# Antibody substitutions against phosphoribosyl-ATP pyrophosphatase

The target is phosphoribosyl-ATP pyrophosphatase from Alphaproteobacteria.

Target sequence: MVDSLDRLYAAVLAAKRADPHTSRTARLLHSGRAKMAKKLAEEAIEVIIDAMHGGREAVIRESADLLYHLVVLWGAAGVNPKDVWKEMDRRERLLGIAEKLPKAAPEPEPRRQIVALESRRLHKRR

Starting antibody Fv, numbered sequentially along each chain: VH: QVQLKESGPGLVAPSQSLSITCTVSGLSIDFYIFNWVRQPPGKGLEWLGMITPSGKTSYNSTLKSRLSISKDNSKSQIFLKMNSLQTIDDARYYCVRTDVLFFFNLYWGQGTLVTVSA VL: QAVVTQESALTTSPGETVTLTCRSSTGAVTTNHLANWVQEKPDHLFTGLIGATNNLNPGVPARFSGSLIGDKAALTITGAQTEDEAIYFCALFYNKVWVFGGGTKLTVL

The two are predicted to dock like this:
């Protein structure tokens, strides 16, 4: 999953130099950040609509559309997906994604939790 | 301040097509669901169909073959086209906005009366 | 195809509490059905009251509330007023389809 988004990002970067008449992604990149952001917002709403009694397959398809537009926006904003993954890893170490009700957290470790996105208890932030 | 205003032909001959335009003022239509709903005289509400922000449509299954919904975001307009009208299609037709981000609330236009003259 | 069923008519008096219900033919009404309540007044004036089961629309009097009661969606008017005499529709959301109930005529004597 992460590898497919990294590959998509590489394709988005290549599309910055492509002819907008021959590439959907190049056309979207040439449309400007405001229009790219608008497309992302539309796809987020489509995911919400499908999650309300939509089938599993519809949510999967719209989630893929949402992720595509997010990566396009990252490309235009100069955001590398690897830095986003690093931030997610940092949050997992400090907060734990699968934390139950609020409790004290274990001592932080410098390395990533590999097997699960769960870690020890969630740390509260102000 | 936000208004949905339906504009239609009033009278339609049998077997002809109906076109109704919903013009929206006071907000951008880009991020909302728009529905068409009708109320025949003295009867309840019948949902006809909707259009999503990305332009996907869904229709009442019994009427689907006769319906087409589209929109033009730049004009703030939503369109209903309905083919092969008969007197059973006499109704007040409403444009209805669904606000997905605000509890899927329904916001109603004034409606426009359509009569199919026999 | 889903059918949404409401009481056809109810009568109440000013100051009383009255509850209207909304039943789905597909089973229990859940929060994912996004129950909406809509008021029809003369002449063909439709006003949304409640969204997503229990969320009061802006500008709607606080005497209106929405809930799930057993397997049904419910609209409760606490301290009914004479201007609440109207027809009330519920709408349930099923996979990009809204289905309206037949409407409840509320009389306030």
């Amino acid at each position: 999953m992460v590898d497919s988004l990294d590959r998509l990002y590489a394709a988005v970067l290549a599309a910055k130099r492509a002819d907008p008449h021959t590439s959907r992604t190049a056309r979207l990149l040439h449309s400007g950040r405001a229009k790219m952001a608008k497309k992302l917002a539309e796809e987020a709403i489509e995911v919400i609509i499908d999650a309300m009694h939509g089938g599993r397959e519809a949510v999967i398809r719209e989630s893929a559309d949402l992720l595509y537009h997010l990566v396009v926006l990252w490309g235009a904003a100069g955001v590398n997906p690897k830095d986003v993954w690093k931030e997610m890893d940092r949050r997992e170490r400090l907060l734990g994604i699968a934390e139950k009700l609020p409790k004290a957290a274990p001592e932080p470790e410098p390395r990533r939790q590999i097997v699960a996105l769960e870690s020890r208890r969630l740390h509260k932030r102000r | 301040q936000v208004q949905l205003k339906e504009s239609g032909p009033g009278l339609v001959a049998p077997s002809q097509s109906l076109s109704i335009t919903c013009t929206v003022s006071g907000l951008s239509i880009d991020f909302y669901i728009f529905n068409w709903v009708r109320q025949p005289p003295g009867k309840g509400l019948e949902w006809l169909g909707m259009i999503t922000p990305s332009g996907k449509t869904s229709y009442n299954s019994t009427l689907k073959s006769r319906l087409s919904i589209s929109k033009d975001n730049s004009k703030s307009q939503i369109f209903l086209k309905m083919n092969s009208l008969q007197t059973i299609d006499d109704a007040r037709y409403y444009c209805v906005r669904t606000d997905v981000l605000f509890f899927f609330n329904l916001y109603w236009g004034q409606g426009t009366l359509v009569t199919v003259s026999a | 195809q889903a059918v949404v069923t409401q009481e056809s008519a109810l009568t109440t008096s000013p100051g009383e509490t009255v509850t209207l219900t909304c039943r789905s033919s597909t089973g229990a009404v859940t929060t994912n059905h996004l129950a909406n309540w809509v008021q029809e007044k003369p002449d063909h004036l439709f006003t949304g009251l409640i969204g997503a089961t229990n969320n009061l629309n802006p500008g709607v009097p606080a005497r209106f509330s929405g809930s799930l009661i057993g397997d049904k969606a419910a609209l409760t008017i606490t301290g009914a007023q004479t201007e609440d005499e109207a027809i009330y529709f519920c709408a349930l959301f099923y996979n990009k389809v809204w289905v309206f109930g037949g409407g409840t005529k509320l009389t306030v004597l």

Every structure and binding outcome here comes from a computed prediction, not a measurement.

## Heavy-chain loops on the target helix

What happens when heavy P53I in CDR-H2 is combined with heavy F104I in CDR-H3?

Result: The mutant is predicted to bind far more weakly. In the parent, Pro53 rests on target Ile45, and Phe104 covers target Ile48 and Met52. The mutant cannot be placed reliably, so either substitution could be responsible.

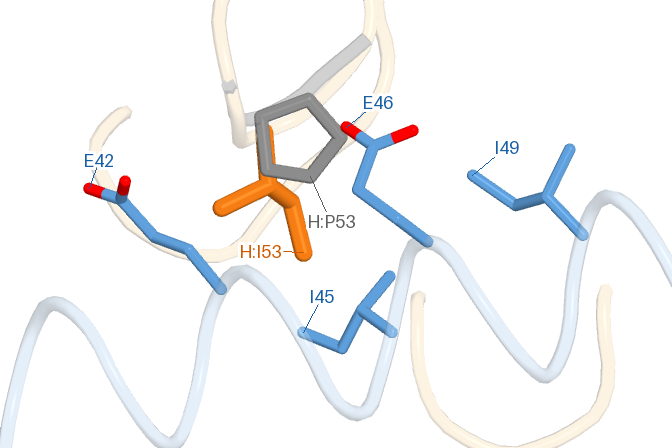
Heavy P53I near target Ile45 and Glu46, overlaid on the parent's pose, with the old side chain gray, the new one orange and target residues blue. Each close-up shows one of several predicted models, with close polar atoms joined by dashes; the text counts only contacts that most of the models share.

How does heavy I33D in CDR-H1 fare?

Result: It is predicted to be strongly deleterious. Ile33 lies against target Ile49, while the mutant has no dependable pose. Aspartate probably suits neither that nonpolar neighbor nor the acidic surface around it.

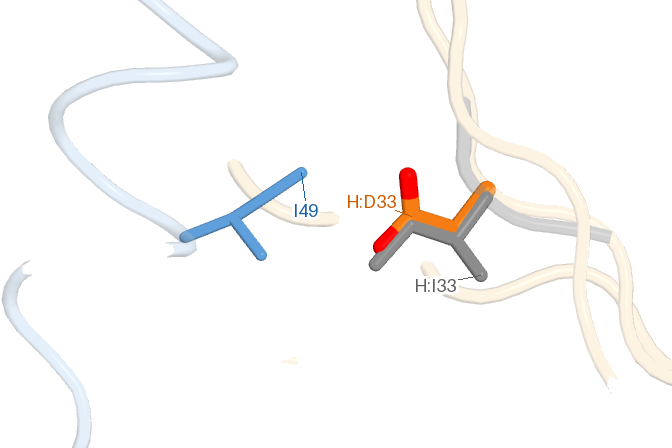
Heavy I33D beside target Ile49, overlaid on the parent's pose.

## Around target Met52 and Glu46

What does light N32G do in CDR-L1?

Result: The mutant is predicted to bind more tightly and becomes the parent. Asparagine and glycine alike only graze target Met52 and His53, though heavy Thr52 now packs against target Glu46. Glycine may let the loop settle differently, but the local contacts do not explain the gain.

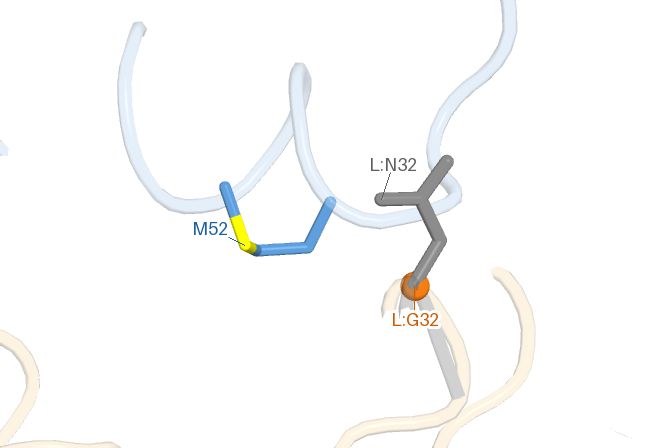
Light N32G near target Met52, with the old binder overlaid on the new pose.

What if heavy F104L is paired with light G32A?

Result: The pair is computed to be highly unfavorable. It removes the ring covering target Ile48 and Met52 and adds a methyl group at light position 32. No trustworthy pose emerges, and the two effects cannot be separated.

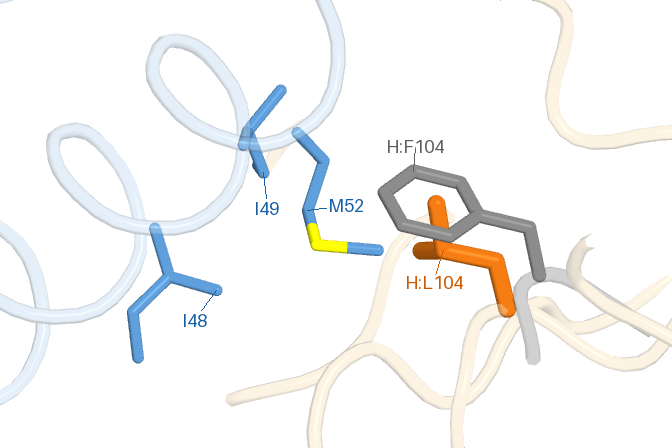
Heavy F104L beside target Ile48, Ile49 and Met52.

How does CDR-H2 respond to heavy P53A with heavy S54N?

Result: Much weaker binding is predicted. The parent's Pro53 contacts target Ile45, and Ser54 hydrogen-bonds to target Glu46. Changing both may disturb the turn that presents them, although the mutant's placement is too uncertain to tell.

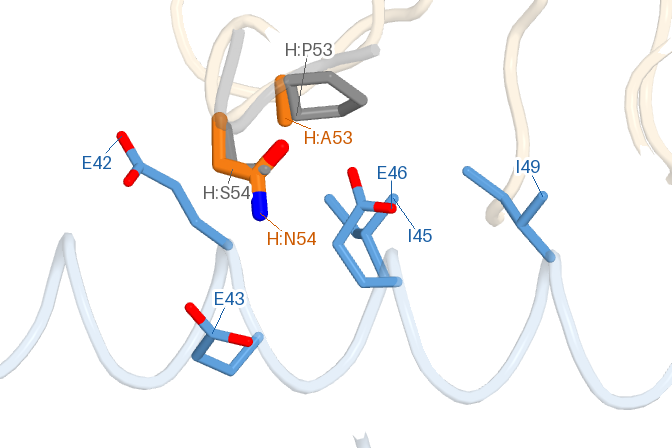
Heavy P53A and S54N near target Ile45 and Glu46.

What is the effect of light F93L in CDR-L3?

Result: This substitution is predicted to be severely damaging. Phe93 sits against target Met52, and the leucine mutant finds no convincing pose. Both side chains are hydrophobic, so the ring's size or flat shape probably matters.

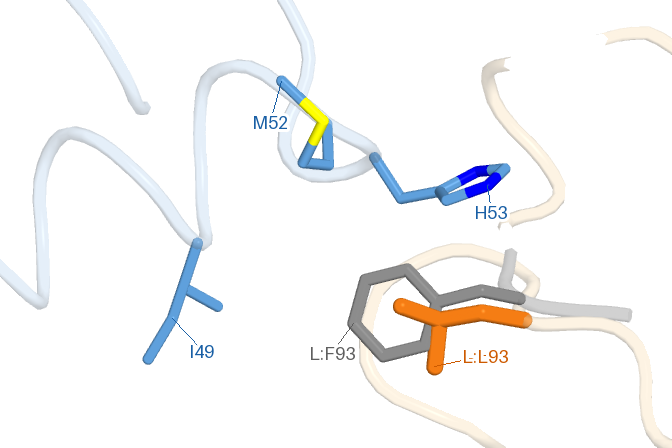
Light F93L near target Ile49, Met52 and His53.

## Charged and aromatic contacts

What follows from heavy K56R together with light K96R?

Result: The pair is predicted to be beneficial, and both substitutions are carried forward. Heavy Lys56 formed a salt bridge with target Glu62, whereas Arg56 also reaches target Glu43 and Asp65. Light Arg96 keeps the lysine's contacts with target Asp50 and Ile49 and adds a salt bridge to Glu46. Heavy Phe104 and light Phe93 also gain packing on Ile49, while heavy Ser54 loses its backbone hydrogen bond to Glu46. Arginine's broad charged group can span several carboxylates, a plausible reason for the shared gain.

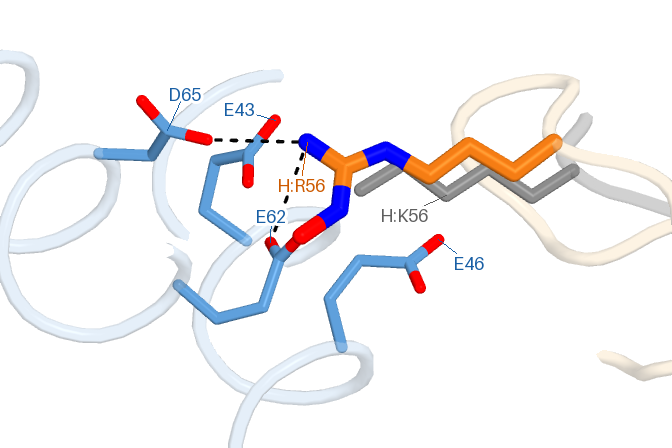
Heavy K56R among target Glu43, Glu46, Glu62 and Asp65.

How does the new parent take light F93T?

Result: The mutant is predicted to bind much more weakly. Thr93 hydrogen-bonds to target His53 but gives up the ring's packing on target Ile49 and Met52. The binder shifts, and heavy Phe104 leaves target Ile48 and Ile49. The new polar contacts apparently cannot replace that hydrophobic cover.

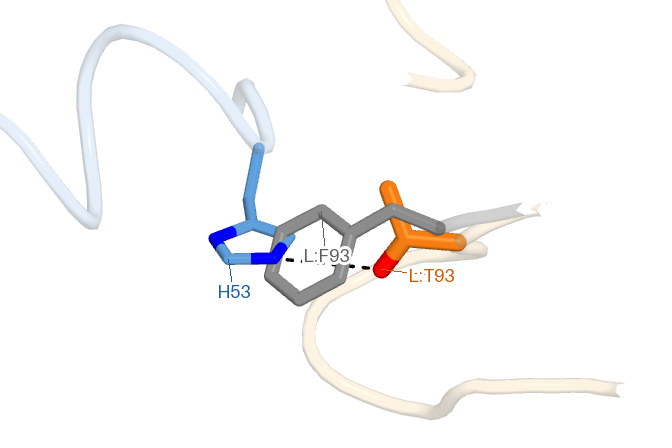
Light F93T beside target His53, with the old binder overlaid on the new pose.

What about heavy T52D with light Y94S?

Result: Together they are computed to be unfavorable. Thr52 hydrogen-bonded to target Glu46 and packed on it and Ile49, whereas Asp52 brings a negative charge close to that glutamate. Ser94 keeps the tyrosine's contact with target His53 and adds a hydrogen bond. Repulsion is a likely cause, though neither substitution is tested alone.

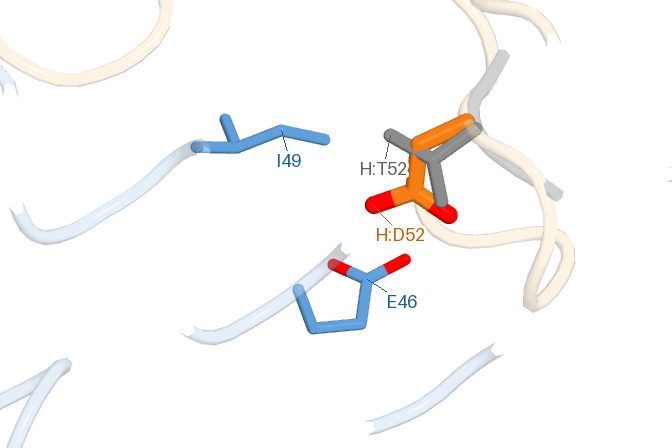
Heavy T52D beside target Glu46 and Ile49.

## CDR-H1 and CDR-H3

What comes of combining heavy F31H and heavy V100L?

Result: The combination is predicted to be highly deleterious. Phe31 spread across target Lys38, Ala41, Glu42 and Ile45, but the more polar His31 only brushes Ile45. Val100 touched target Ile45, Ile48 and Ile49, and Leu100 retains just Ile45. Heavy Asp30 also loses its salt bridge to Lys38.

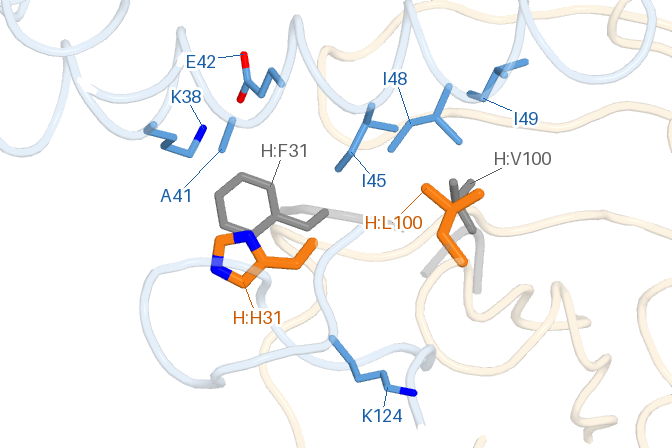
Heavy F31H and V100L near target Lys38, Ala41, Glu42, Ile45, Ile48 and Ile49.

What does heavy Y32R change?

Result: It is predicted to be neutral, and the parent stays. Neither side chain makes a lasting target contact, so the added charge presumably lacks a partner. Heavy Val100 loses touch with target Ile49, at no evident cost here.

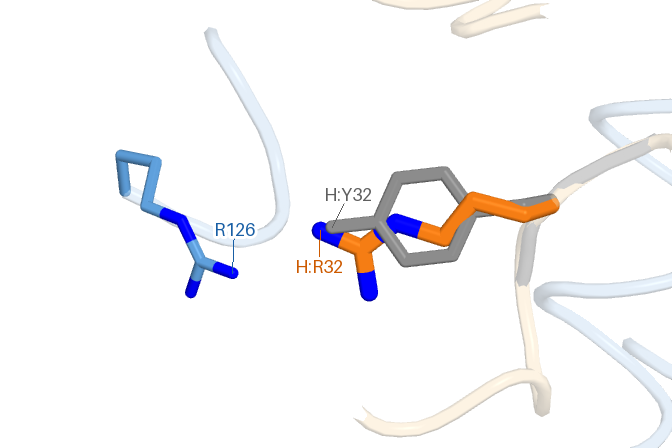
Heavy Y32R with target Arg126.

And heavy V100L on its own?

Result: Weaker binding is predicted. Leu100 contacts target Ile45 and Ile48, but both it and heavy Phe104 lose Ile49. The compact valine seems to fit this patch better. The drop is smaller than with F31H included, suggesting that the histidine carried its own cost.

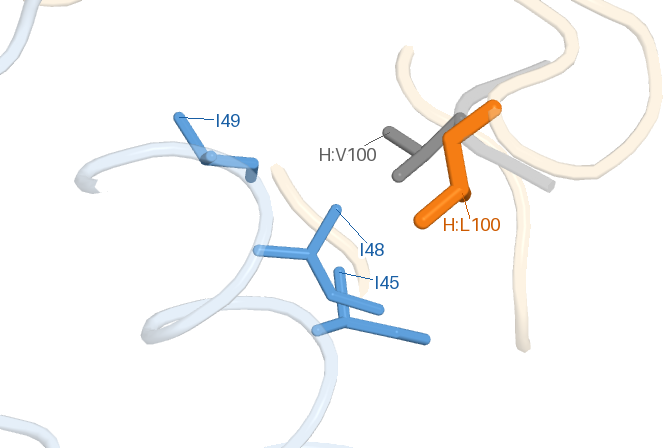
Heavy V100L against target Ile45, Ile48 and Ile49.

## Target His53 and the acidic edge

How do heavy I33V and light H33N perform together?

Result: They are predicted to be advantageous, and both enter the parent. Heavy Val33 stays nonpolar but touches target Ile49 more lightly than isoleucine did. Light Asn33 keeps the histidine's hydrogen bond to target His53 without its packing, and light Asn95 gains a backbone hydrogen bond to His53. The smaller side chains may let the loops seat better, but neither can be credited alone.

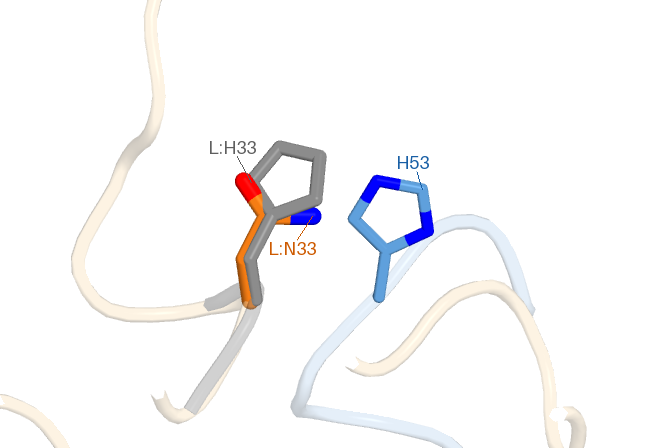
Light H33N beside target His53.

What happens with heavy P53V and heavy R56S?

Result: This mutant is predicted to bind far more weakly. Val53 keeps the proline's contacts with target Glu42 and Ile45 and adds Glu46. Ser56, however, loses the arginine's salt bridges to target Glu62 and Asp65, and the binder moves. The missing charge is a plausible cause, though losing proline's rigidity may contribute.

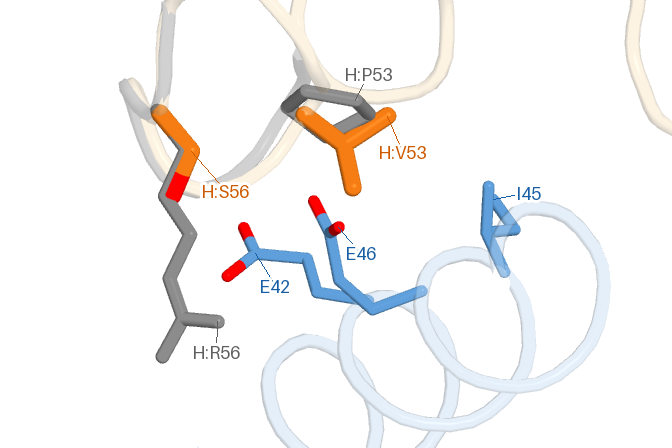
Heavy P53V and R56S with target Glu42, Ile45 and Glu46, the old binder overlaid on the new pose.

How does CDR-L3 respond to light F93M with light Y94F?

Result: The pair is computed to be strongly unfavorable. Met93 abandons target Ile49 and Met52 and only skims target His53, while Phe94 loses the tyrosine's packing on His53. In the displaced pose, light Asn33 and Asn95 each lose a hydrogen bond to that histidine.

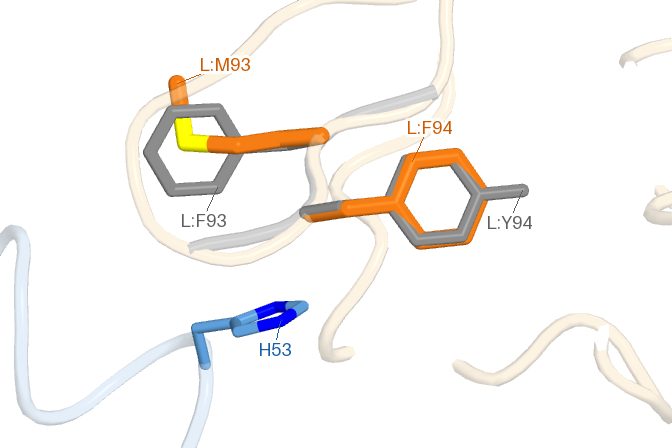
Light F93M and Y94F near target His53, with the old binder overlaid on the new pose.

What does light Y94L do alone?

Result: It is predicted to be very damaging. Unlike tyrosine, Leu94 makes no stable contact with target His53. The binder shifts, light Asn33 loses its hydrogen bond to His53, and heavy Phe104 and light Phe93 leave target Ile49. Contact between position 94 and His53 appears to steady the wider interface.

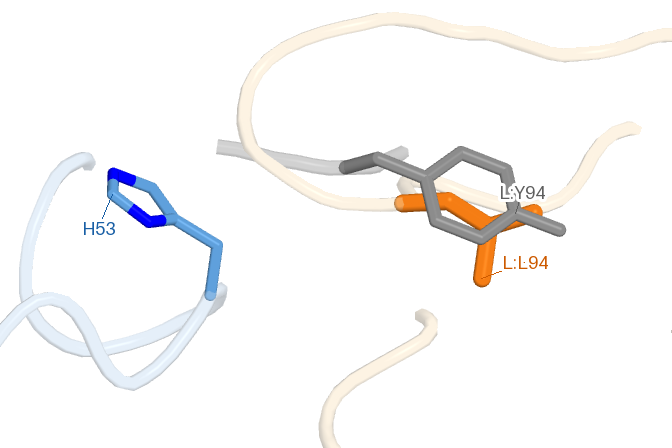
Light Y94L near target His53.

What if light G32N, restoring the original asparagine, accompanies light Y94V?

Result: A large loss of binding is predicted. Position 32 still just grazes target Met52 and His53, and Val94 keeps little of the tyrosine's contact with His53. As the pose changes, light Asn33 loses its hydrogen bond to His53 and light Arg96 its salt bridge to target Glu46. Earlier mutants suggest that both substitutions contribute.

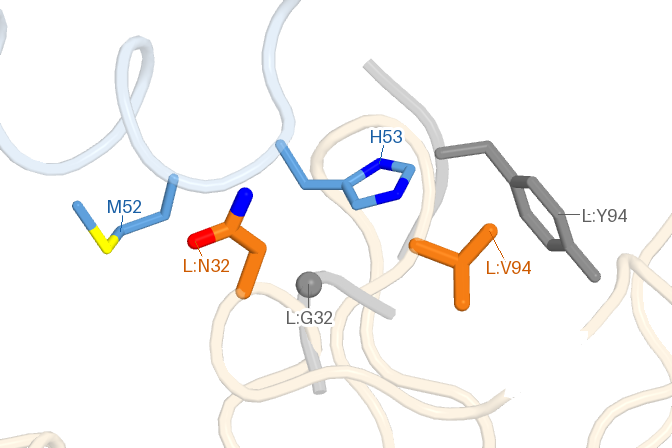
Light G32N and Y94V near target Met52 and His53, with the old binder overlaid on the new pose.

## What the target asks of a binder

The best design carries heavy I33V and K56R with light N32G, H33N and K96R. It is predicted to bind far more tightly than the starting antibody, with moderate confidence in the modelled interface.

Its sequence: VH: QVQLKESGPGLVAPSQSLSITCTVSGLSIDFYVFNWVRQPPGKGLEWLGMITPSGRTSYNSTLKSRLSISKDNSKSQIFLKMNSLQTIDDARYYCVRTDVLFFFNLYWGQGTLVTVSA VL: QAVVTQESALTTSPGETVTLTCRSSTGAVTTGNLANWVQEKPDHLFTGLIGATNNLNPGVPARFSGSLIGDKAALTITGAQTEDEAIYFCALFYNRVWVFGGGTKLTVL

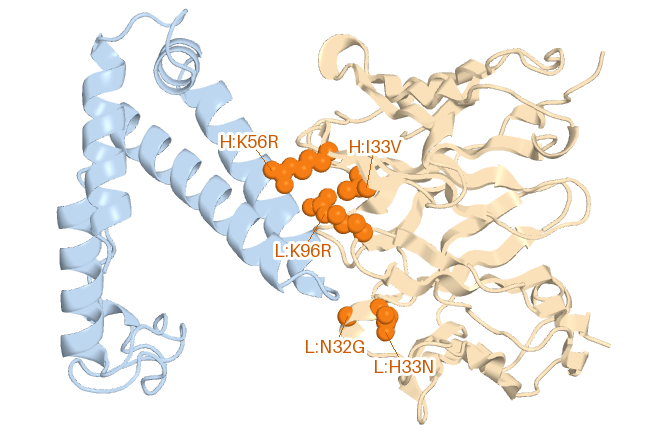
The whole complex, with the target pale blue, the binder pale orange and side chains that differ from the start as orange spheres.

The predictions favor closely fitted hydrophobic cover for target Ile45, Ile48, Ile49 and Met52. Phenylalanines at heavy 31, heavy 104 and light 93 provide it, along with heavy Val100, heavy Pro53 and light Leu34.

Around that patch, they favor complementary charges and hydrogen bonds. Heavy Arg56 meets target Glu62 and Asp65, light Arg96 meets target Glu46 and Asp50, and heavy Asp30 meets target Lys38. The small hydroxyl side chains of heavy Thr52 and Ser54 also engage Glu46. Target His53 is held by packing from light Tyr94 and hydrogen bonds from light Asn33 and Asn95, with glycine preferred nearby at light 32.

The predictions argue against acidic residues near target Ile49 or Glu46, against leucine at heavy 100, and against replacing the ring at light 93 or losing the His53 contact at light 94. Even a swap between hydrophobic residues can be costly when their shapes differ.